Reading a minibinder interface on a Caulobacter DUF2141 protein

The binder covers a long, largely nonpolar loop, a second loop rich in methionine and glycine, and neighbouring strands that carry aromatic side chains. This surface belongs to the target, a DUF2141 domain-containing protein from Caulobacter. All structures here are computed, and every verdict on binding is a prediction from the modelled interface, not a measurement.

Target sequence: MTLSKTLLAGLALAVLAAAPAARAQEALGDLTLSFPGLATKSGKVMIAVYDSAQGWAAGKAVRVAMAPASDSEPSAKIPALPTGTYAVRVFQDVDGDGKMSKNPFGLPTEPYGFSRDAMGQMGPPTFDDAAFEVKAGANAQTLHLK

Starting 72-residue minibinder: SRARFEGLSVDELEAAMQAAFEEILERRGIEFDLNTSVDKASPAERARLEAALDEYKEENGPDAVFNYEGFF

Each variant is made from the best design so far, called the parent, and compared with it. Edits are always to the binder.

1. What does V38W do? Binder Val38, in a loop, rests against target Pro104 and shares a backbone hydrogen bond with target Lys102. Result: Predicted binding is essentially unchanged, and the parent stays. Tryptophan keeps both interactions and reaches target Asn103, while nearby contacts are reshuffled. A backbone bond can probably survive many choices of side chain.

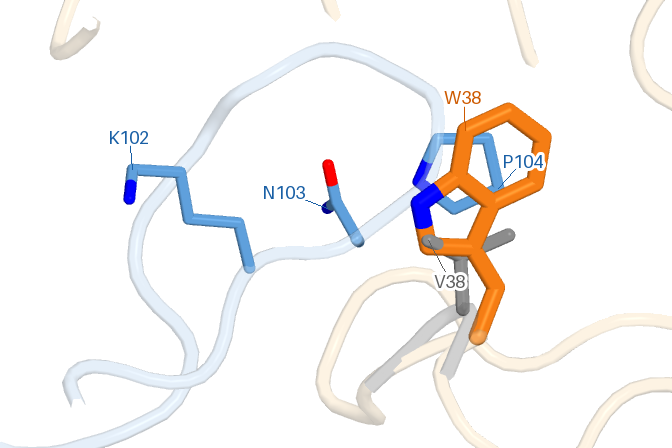
V38W beside target Lys102, Asn103 and Pro104, with the old side chain gray, the new one orange and the target's residues blue. Here and below, any dashes link polar atoms that lie close in one sampled model; only those that persist from model to model count as bonds in the text.

2. How does N67L fare? Binder loop residue Asn67 makes a backbone hydrogen bond with target Met122. Result: The edit is predicted to weaken binding and is dropped. The variant cannot be placed reliably on the target. The backbone bond alone does not explain this, though asparagine may favor a local loop shape that leucine does not.

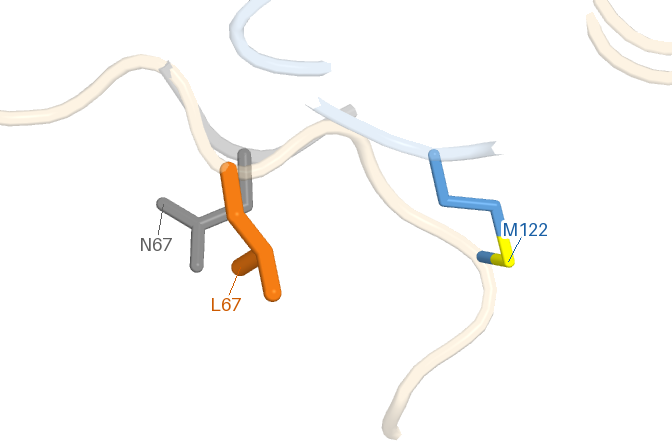
N67L next to target Met122.

3. What follows from S37T + F66R? Binder Ser37 touches target Ser101. In the binder's C-terminal loop, Phe66 lies against target Phe105, Gly106, Leu107 and Met122, with a backbone bond to Phe105. Result: This is a poorer predicted binder, so the parent stands. Thr37 meets target Thr109 instead. Arg66 hydrogen-bonds to the backbone of target Gly120 and Gln121 but leaves Phe105, and binder Asn67 loses its backbone bond. A charge may suit this greasy patch badly, although neither edit is isolated.

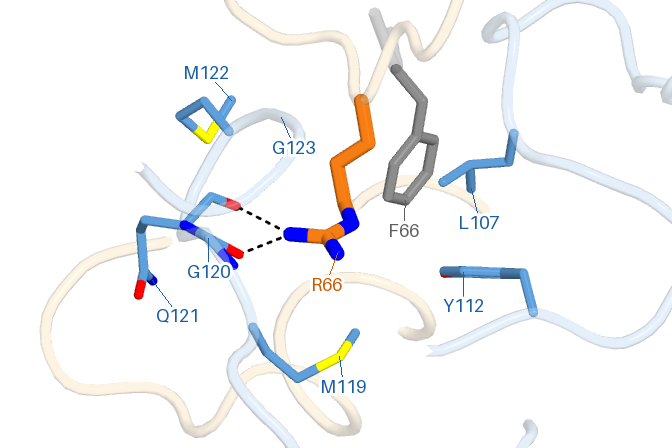
F66R with target Leu107, Gly120, Gln121 and Met122.

4. How does the complex respond to L13M + Y68R? Leu13, on the binder's first helix, contacts target Gln121 and Met122. Binder loop residue Tyr68 sits among target Pro108, Tyr112, Phe114, Gly123 and Pro124 and hydrogen-bonds to Tyr112. Result: The pair is predicted to destabilize the complex severely and is discarded. No dependable binding arrangement emerges. Replacing a well-surrounded ring with a flexible cation seems the likelier cause, but the edits come together.

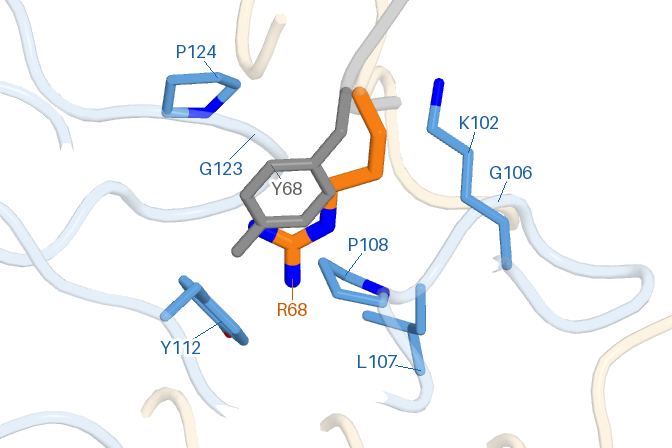
Y68R among target Pro108, Tyr112, Gly123 and Pro124.

5. What is the effect of F66P? Binder Phe66 spans both target loops, from Phe105 to Met122, and bonds to the Phe105 backbone. Result: The modelled interface improves, and this variant becomes the parent. Proline gives up the backbone bond but still touches target Phe105, Leu107 and Met122. The first helix gains contacts, with binder Asp11, Met17 and Gln18 reaching target Met119, Phe105 and Leu107, respectively. A compact nonpolar residue may let that helix settle closer.

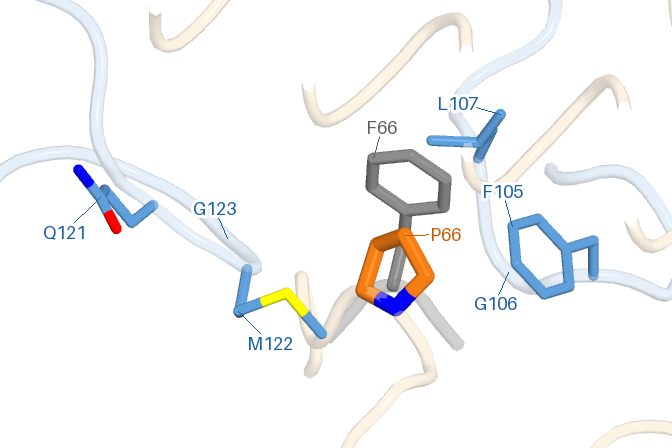
F66P between target Phe105, Leu107 and Met122.

6. What happens with F21Y + F72A? Phe21, on the binder's first helix, meets target Phe105. The binder's last residue, Phe72, nestles among target Phe91, Met100, Tyr112 and Phe114. Result: Predicted binding is far weaker, and neither edit is kept. The model finds no convincing placement. Alanine could leave a hydrophobic pocket empty, or the added hydroxyl could be poorly accommodated; this variant cannot separate the two.

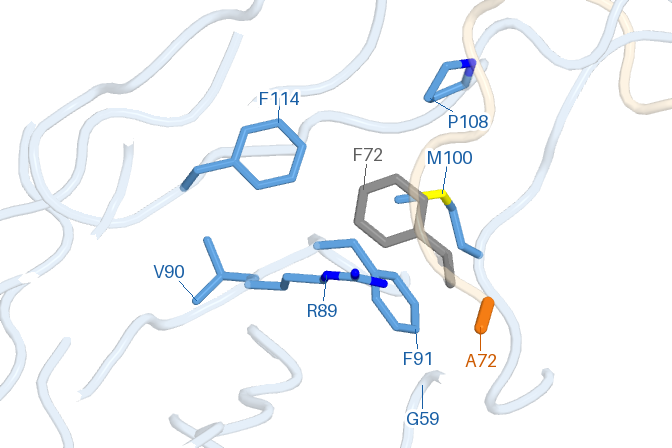
F72A near target Phe91, Met100 and Phe114.

7. Where does A64W + P66I lead? Binder loop residue Ala64 only grazes target Phe105 and Met122, while Pro66 contacts both of these and Leu107. Result: The modelled interface holds level, and the parent is retained. Trp64 leans on target Met122 and Ile66 adds target Gly106, but binder Glu14 loses its salt bridge to target Lys146. Gains and losses may cancel, and position 66 appears to accept another modest nonpolar side chain.

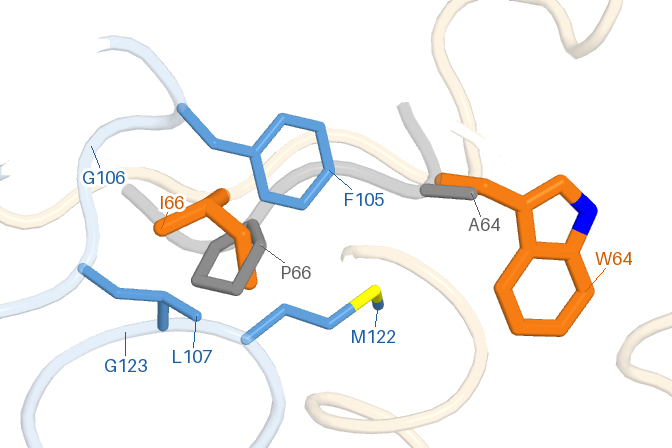
A64W + P66I with target Phe105, Gly106, Leu107 and Met122.

8. What does F21Y do alone? Binder Phe21 sets its ring against target Phe105. Result: The edit is predicted to weaken binding greatly and is rejected. No trustworthy bound structure results, perhaps because the hydroxyl is buried without a partner. This edit suffices to account for variant 6, leaving the cost of F72A unknown.

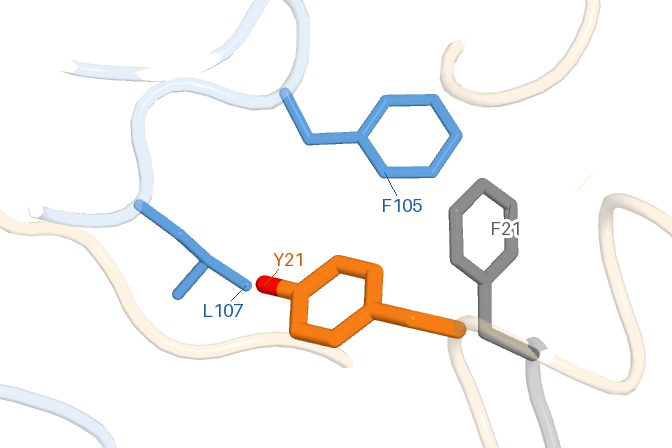
F21Y beside target Phe105 and Leu107.

9. How does V38W behave in the parent carrying Pro66? Binder Val38 still touches target Pro104 and bonds to the Lys102 backbone. Result: Predicted binding stays about the same, so the edit is left out. Trp38 preserves both interactions. Elsewhere, binder Gln18 gains a hydrogen bond to target Asn103 and the salt bridge to target Lys146 disappears. Extra bulk seems to offer little here.

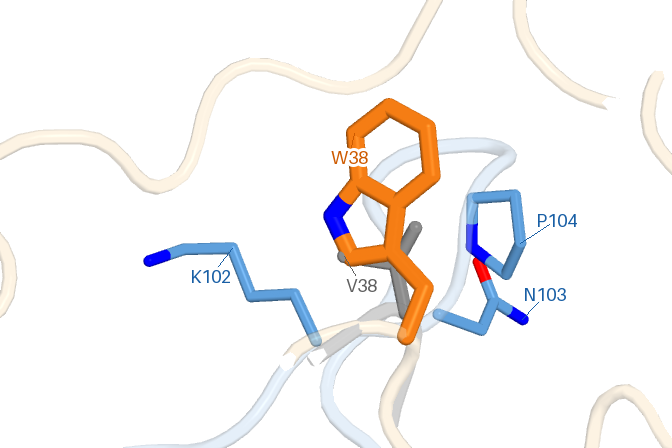
V38W with target Lys102, Asn103 and Pro104.

10. What comes of E14L + V38R? Glu14, on the binder's first helix, touches target Leu107 and forms a salt bridge with target Lys146. Binder Val38 adjoins target Lys102 and Pro104. Result: The modelled interface deteriorates sharply, and the parent stays. The binder's position becomes uncertain. Leucine cannot form the salt bridge, and arginine brings positive charge near a lysine. Either could matter, though variants 7 and 9 lose that bridge without a net penalty.

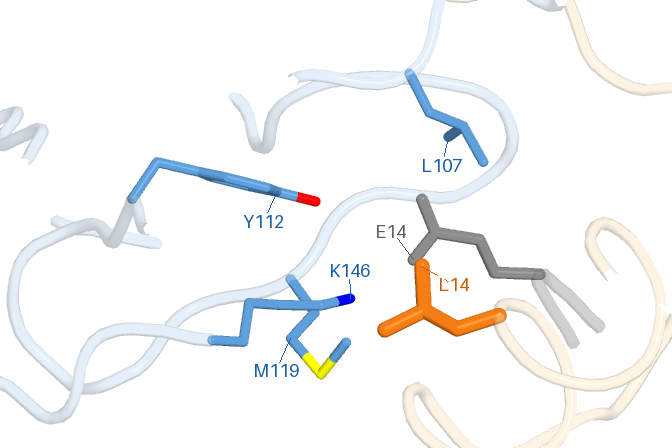
E14L, with the variant overlaid on the parent's pose, near target Leu107 and Lys146.

11. How does D11E + T36L compare? Asp11, on the binder's first helix, touches target Met119. Binder loop residue Thr36 skims target Lys102, Asn103, Pro104 and Thr109. Result: The pair is predicted to stabilize the complex, and both edits are carried forward. Glu11 and Leu36 have the same partners as before, while binder Gln18 gains a hydrogen bond to target Asn103. Glutamate's greater preference for helices might help, but the contacts give no clear explanation.

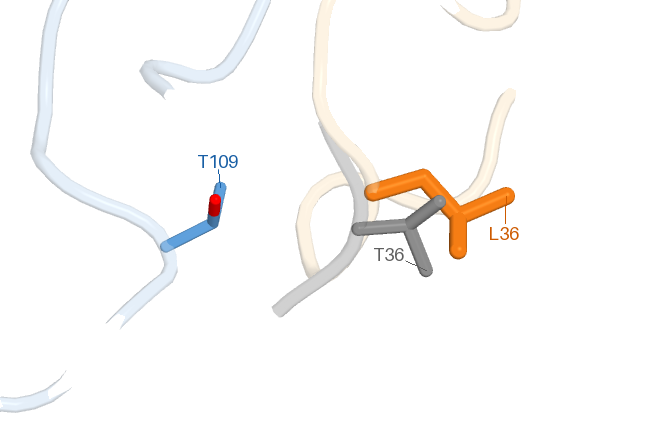
T36L near target Thr109.

12. What does V38L + Y56F bring? Binder Val38 lies along target Lys102 and Pro104, and Tyr56, on the second helix, contacts target Phe105. Result: The variant is a comparable predicted binder and is not adopted. Both new residues keep the old interactions, suggesting that the hydroxyl at position 56 is dispensable.

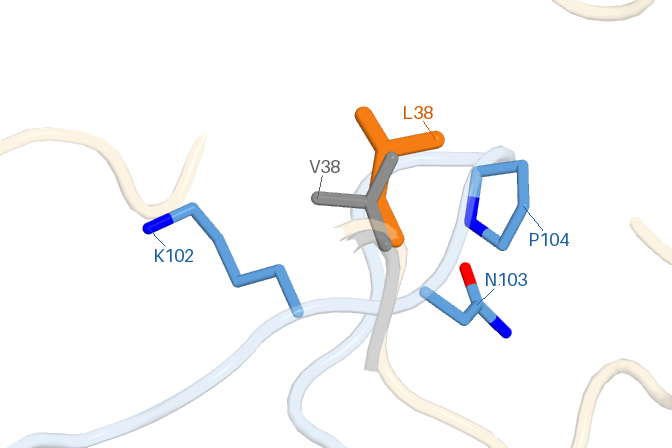
V38L beside target Lys102, Asn103 and Pro104.

13. What is the outcome of Y56F + P66F? Binder Tyr56 touches target Phe105, and binder Pro66 sits against target Phe105, Gly106, Leu107 and Met122. Result: This is a much poorer predicted binder, and it is set aside. The edited residues keep their partners, but binder Glu14 loses target Leu107 and Met122, and Gln18 loses its hydrogen bond. Since Y56F is tolerated in variant 12, the large ring at 66 is the suspect, perhaps crowding the first helix.

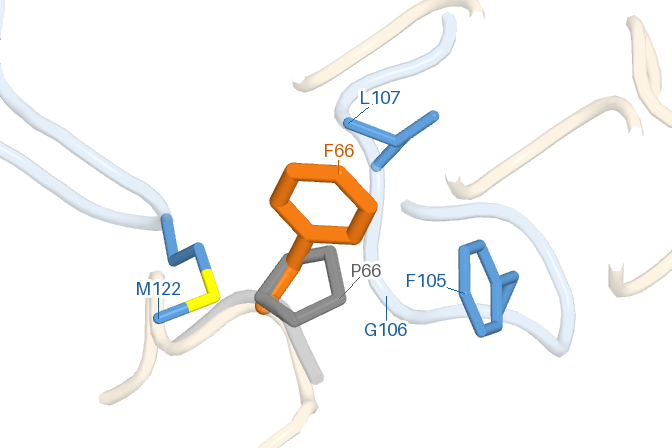
P66F against target Phe105, Gly106, Leu107 and Met122.

14. How does N35H + Y68F turn out? Binder loop residue Asn35 brushes target Thr109. Binder Tyr68 contacts target Met100, Lys102, Pro108, Gly123 and Pro124 and hydrogen-bonds to Tyr112. Result: The edits are predicted to destabilize the complex markedly and are dropped. The model yields no reliable complex. Phenylalanine lacks the hydroxyl that presumably bonds to target Tyr112, a plausible cause, although His35 may contribute.

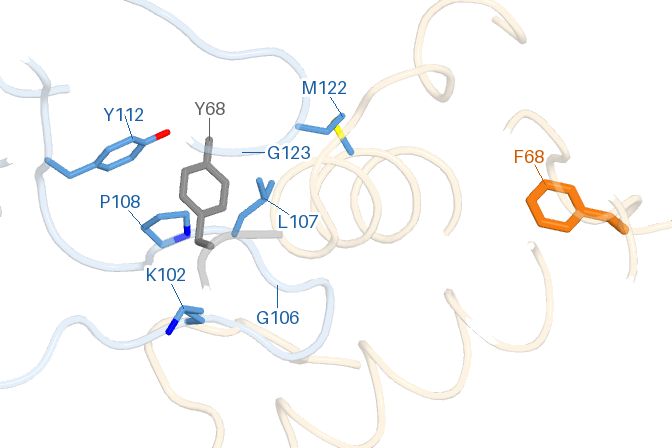
Y68F, with the variant overlaid on the parent's pose, among target Lys102, Pro108 and Tyr112.

15. What does V38F + P66F do? Binder Val38 contacts target Lys102 and Pro104, while binder Pro66 bridges target Phe105, Gly106, Leu107 and Met122. Result: The modelled interface deteriorates badly, so the parent remains. Phe38 adds target Asn103, and Phe66 recovers the backbone bond to target Phe105. Yet binder Glu14 and Gln18 again lose contacts. P66F is the edit shared with variant 13, which supports the idea of crowding.

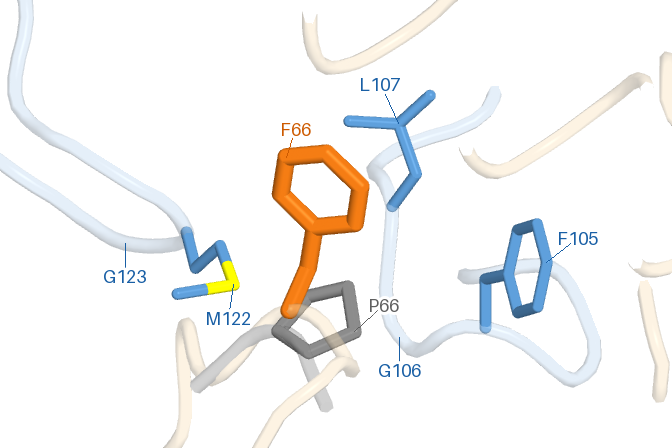
P66F with target Phe105, Leu107, Met122 and Gly123.

16. What follows from Y56F + F71V? Binder Tyr56 meets target Phe105. Phe71, near the binder's C-terminus, touches target Arg89, Phe114 and Pro124, and its backbone hydrogen-bonds to Arg89. Result: The pair is predicted to strengthen binding and forms the new parent. Both positions keep their interactions, and binder Val10 gains target Gly120. Valine may fit more easily against the strands, but F71V is not tested alone.

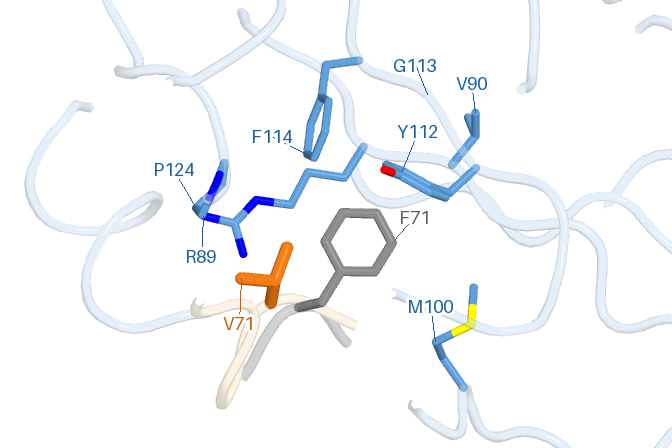
F71V near target Arg89, Phe114 and Pro124.

17. How does V10P + Q18I fare? On the binder's first helix, Val10 touches target Met119 and Gly120, while Gln18 contacts target Phe105 and Leu107 and hydrogen-bonds to Asn103. Result: This is a better predicted binder, and both edits are kept. Pro10 retains only target Met119, and Ile18 keeps its nonpolar partners without the hydrogen bond. Isoleucine may match that oily surface better, and proline often suits the start of a helix; their separate effects are unknown.

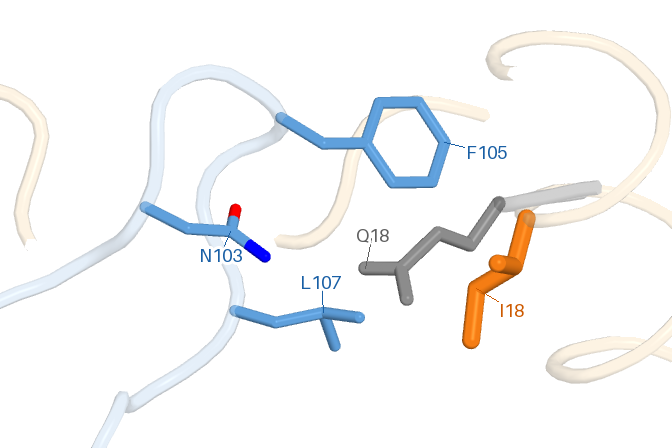
Q18I beside target Asn103, Phe105 and Leu107.

18. What is the effect of E69Q? Binder loop residue Glu69 forms a salt bridge with target Lys102. Result: The edit is predicted to weaken binding drastically and is rejected. The variant has no well-defined position on the target. Glutamine is similar in size but neutral, so the negative charge is probably what matters.

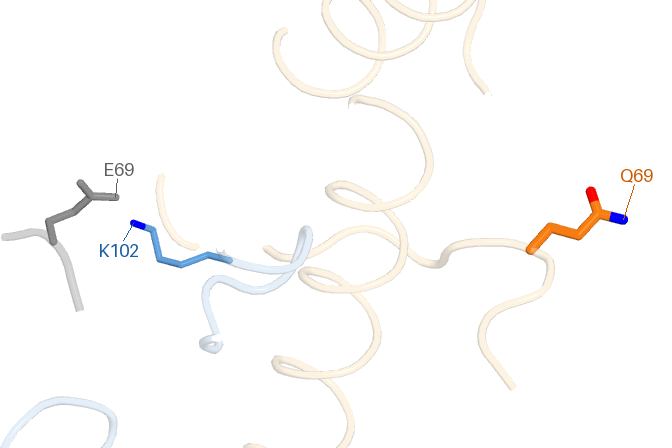
E69Q, with the variant overlaid on the parent's pose, next to target Lys102.

19. What happens with L13R + V38L? Binder Leu13 touches target Met122, and binder Val38 adjoins target Lys102 and Pro104. Result: The modelled interface neither improves nor deteriorates appreciably, and the parent stays. Arg13 keeps target Met122 and adds a hydrogen bond to Gln121, Leu38 behaves like valine, and binder Pro66 loses target Gly106. The new bond may merely offset the cost of ordering a long, charged side chain.

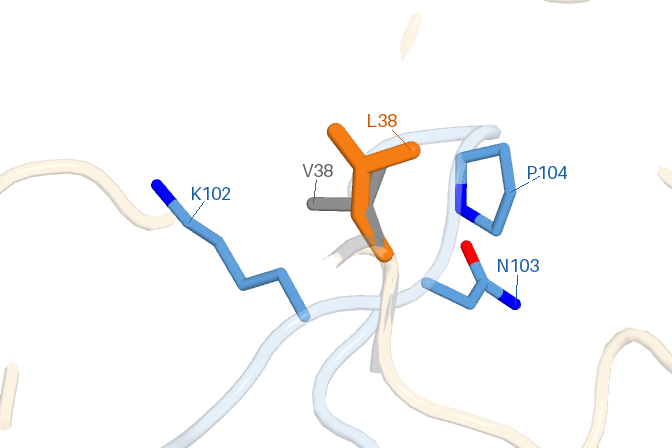
V38L alongside target Lys102, Asn103 and Pro104.

The best design overall is variant 17, carrying V10P + D11E + Q18I + T36L + Y56F + F66P + F71V. It is a far better predicted binder than the starting design, and its interface is modelled with confidence.

Final sequence: SRARFEGLSPEELEAAMIAAFEEILERRGIEFDLNLSVDKASPAERARLEAALDEFKEENGPDAVPNYEGVF

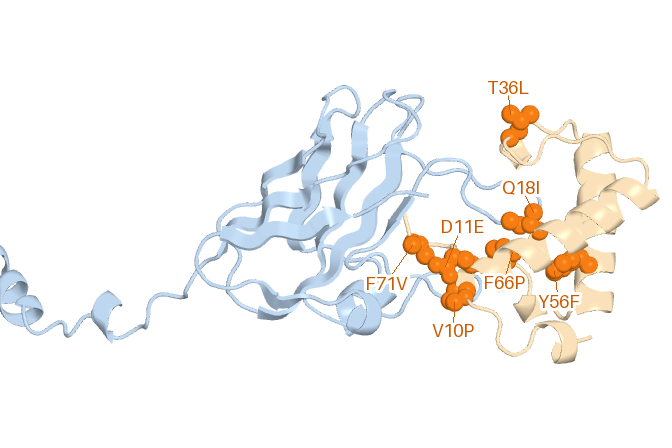
The final complex, with the target pale blue, the binder pale orange and side chains that differ from the start as orange spheres.

For this target, the predictions favor nonpolar cover over its Pro104, Phe105, Leu107 and Met122. Binder Met17, Ile18, Phe21, Leu53 and Phe56 surround target Phe105, while binder Phe32, Leu34, Val38 and Leu49 cover target Pro104. Position 21 prefers phenylalanine to tyrosine. Position 66 does best with a compact nonpolar residue such as proline, whereas 38 tolerates valine, leucine or tryptophan.

In the binder's C-terminal loop, the predictions favor Asn67 and a negative charge at 69, opposite target Lys102. With less certainty, they favor the ring and hydroxyl of Tyr68 and a small hydrophobic residue at 71. Binder Phe72 occupies the aromatic pocket, and Glu14 pairs with target Lys146, though neither is tested alone. The changes to avoid are a hydroxyl at 21, a large ring or probably a charge at 66, leucine at 67 and loss of the charge at 69.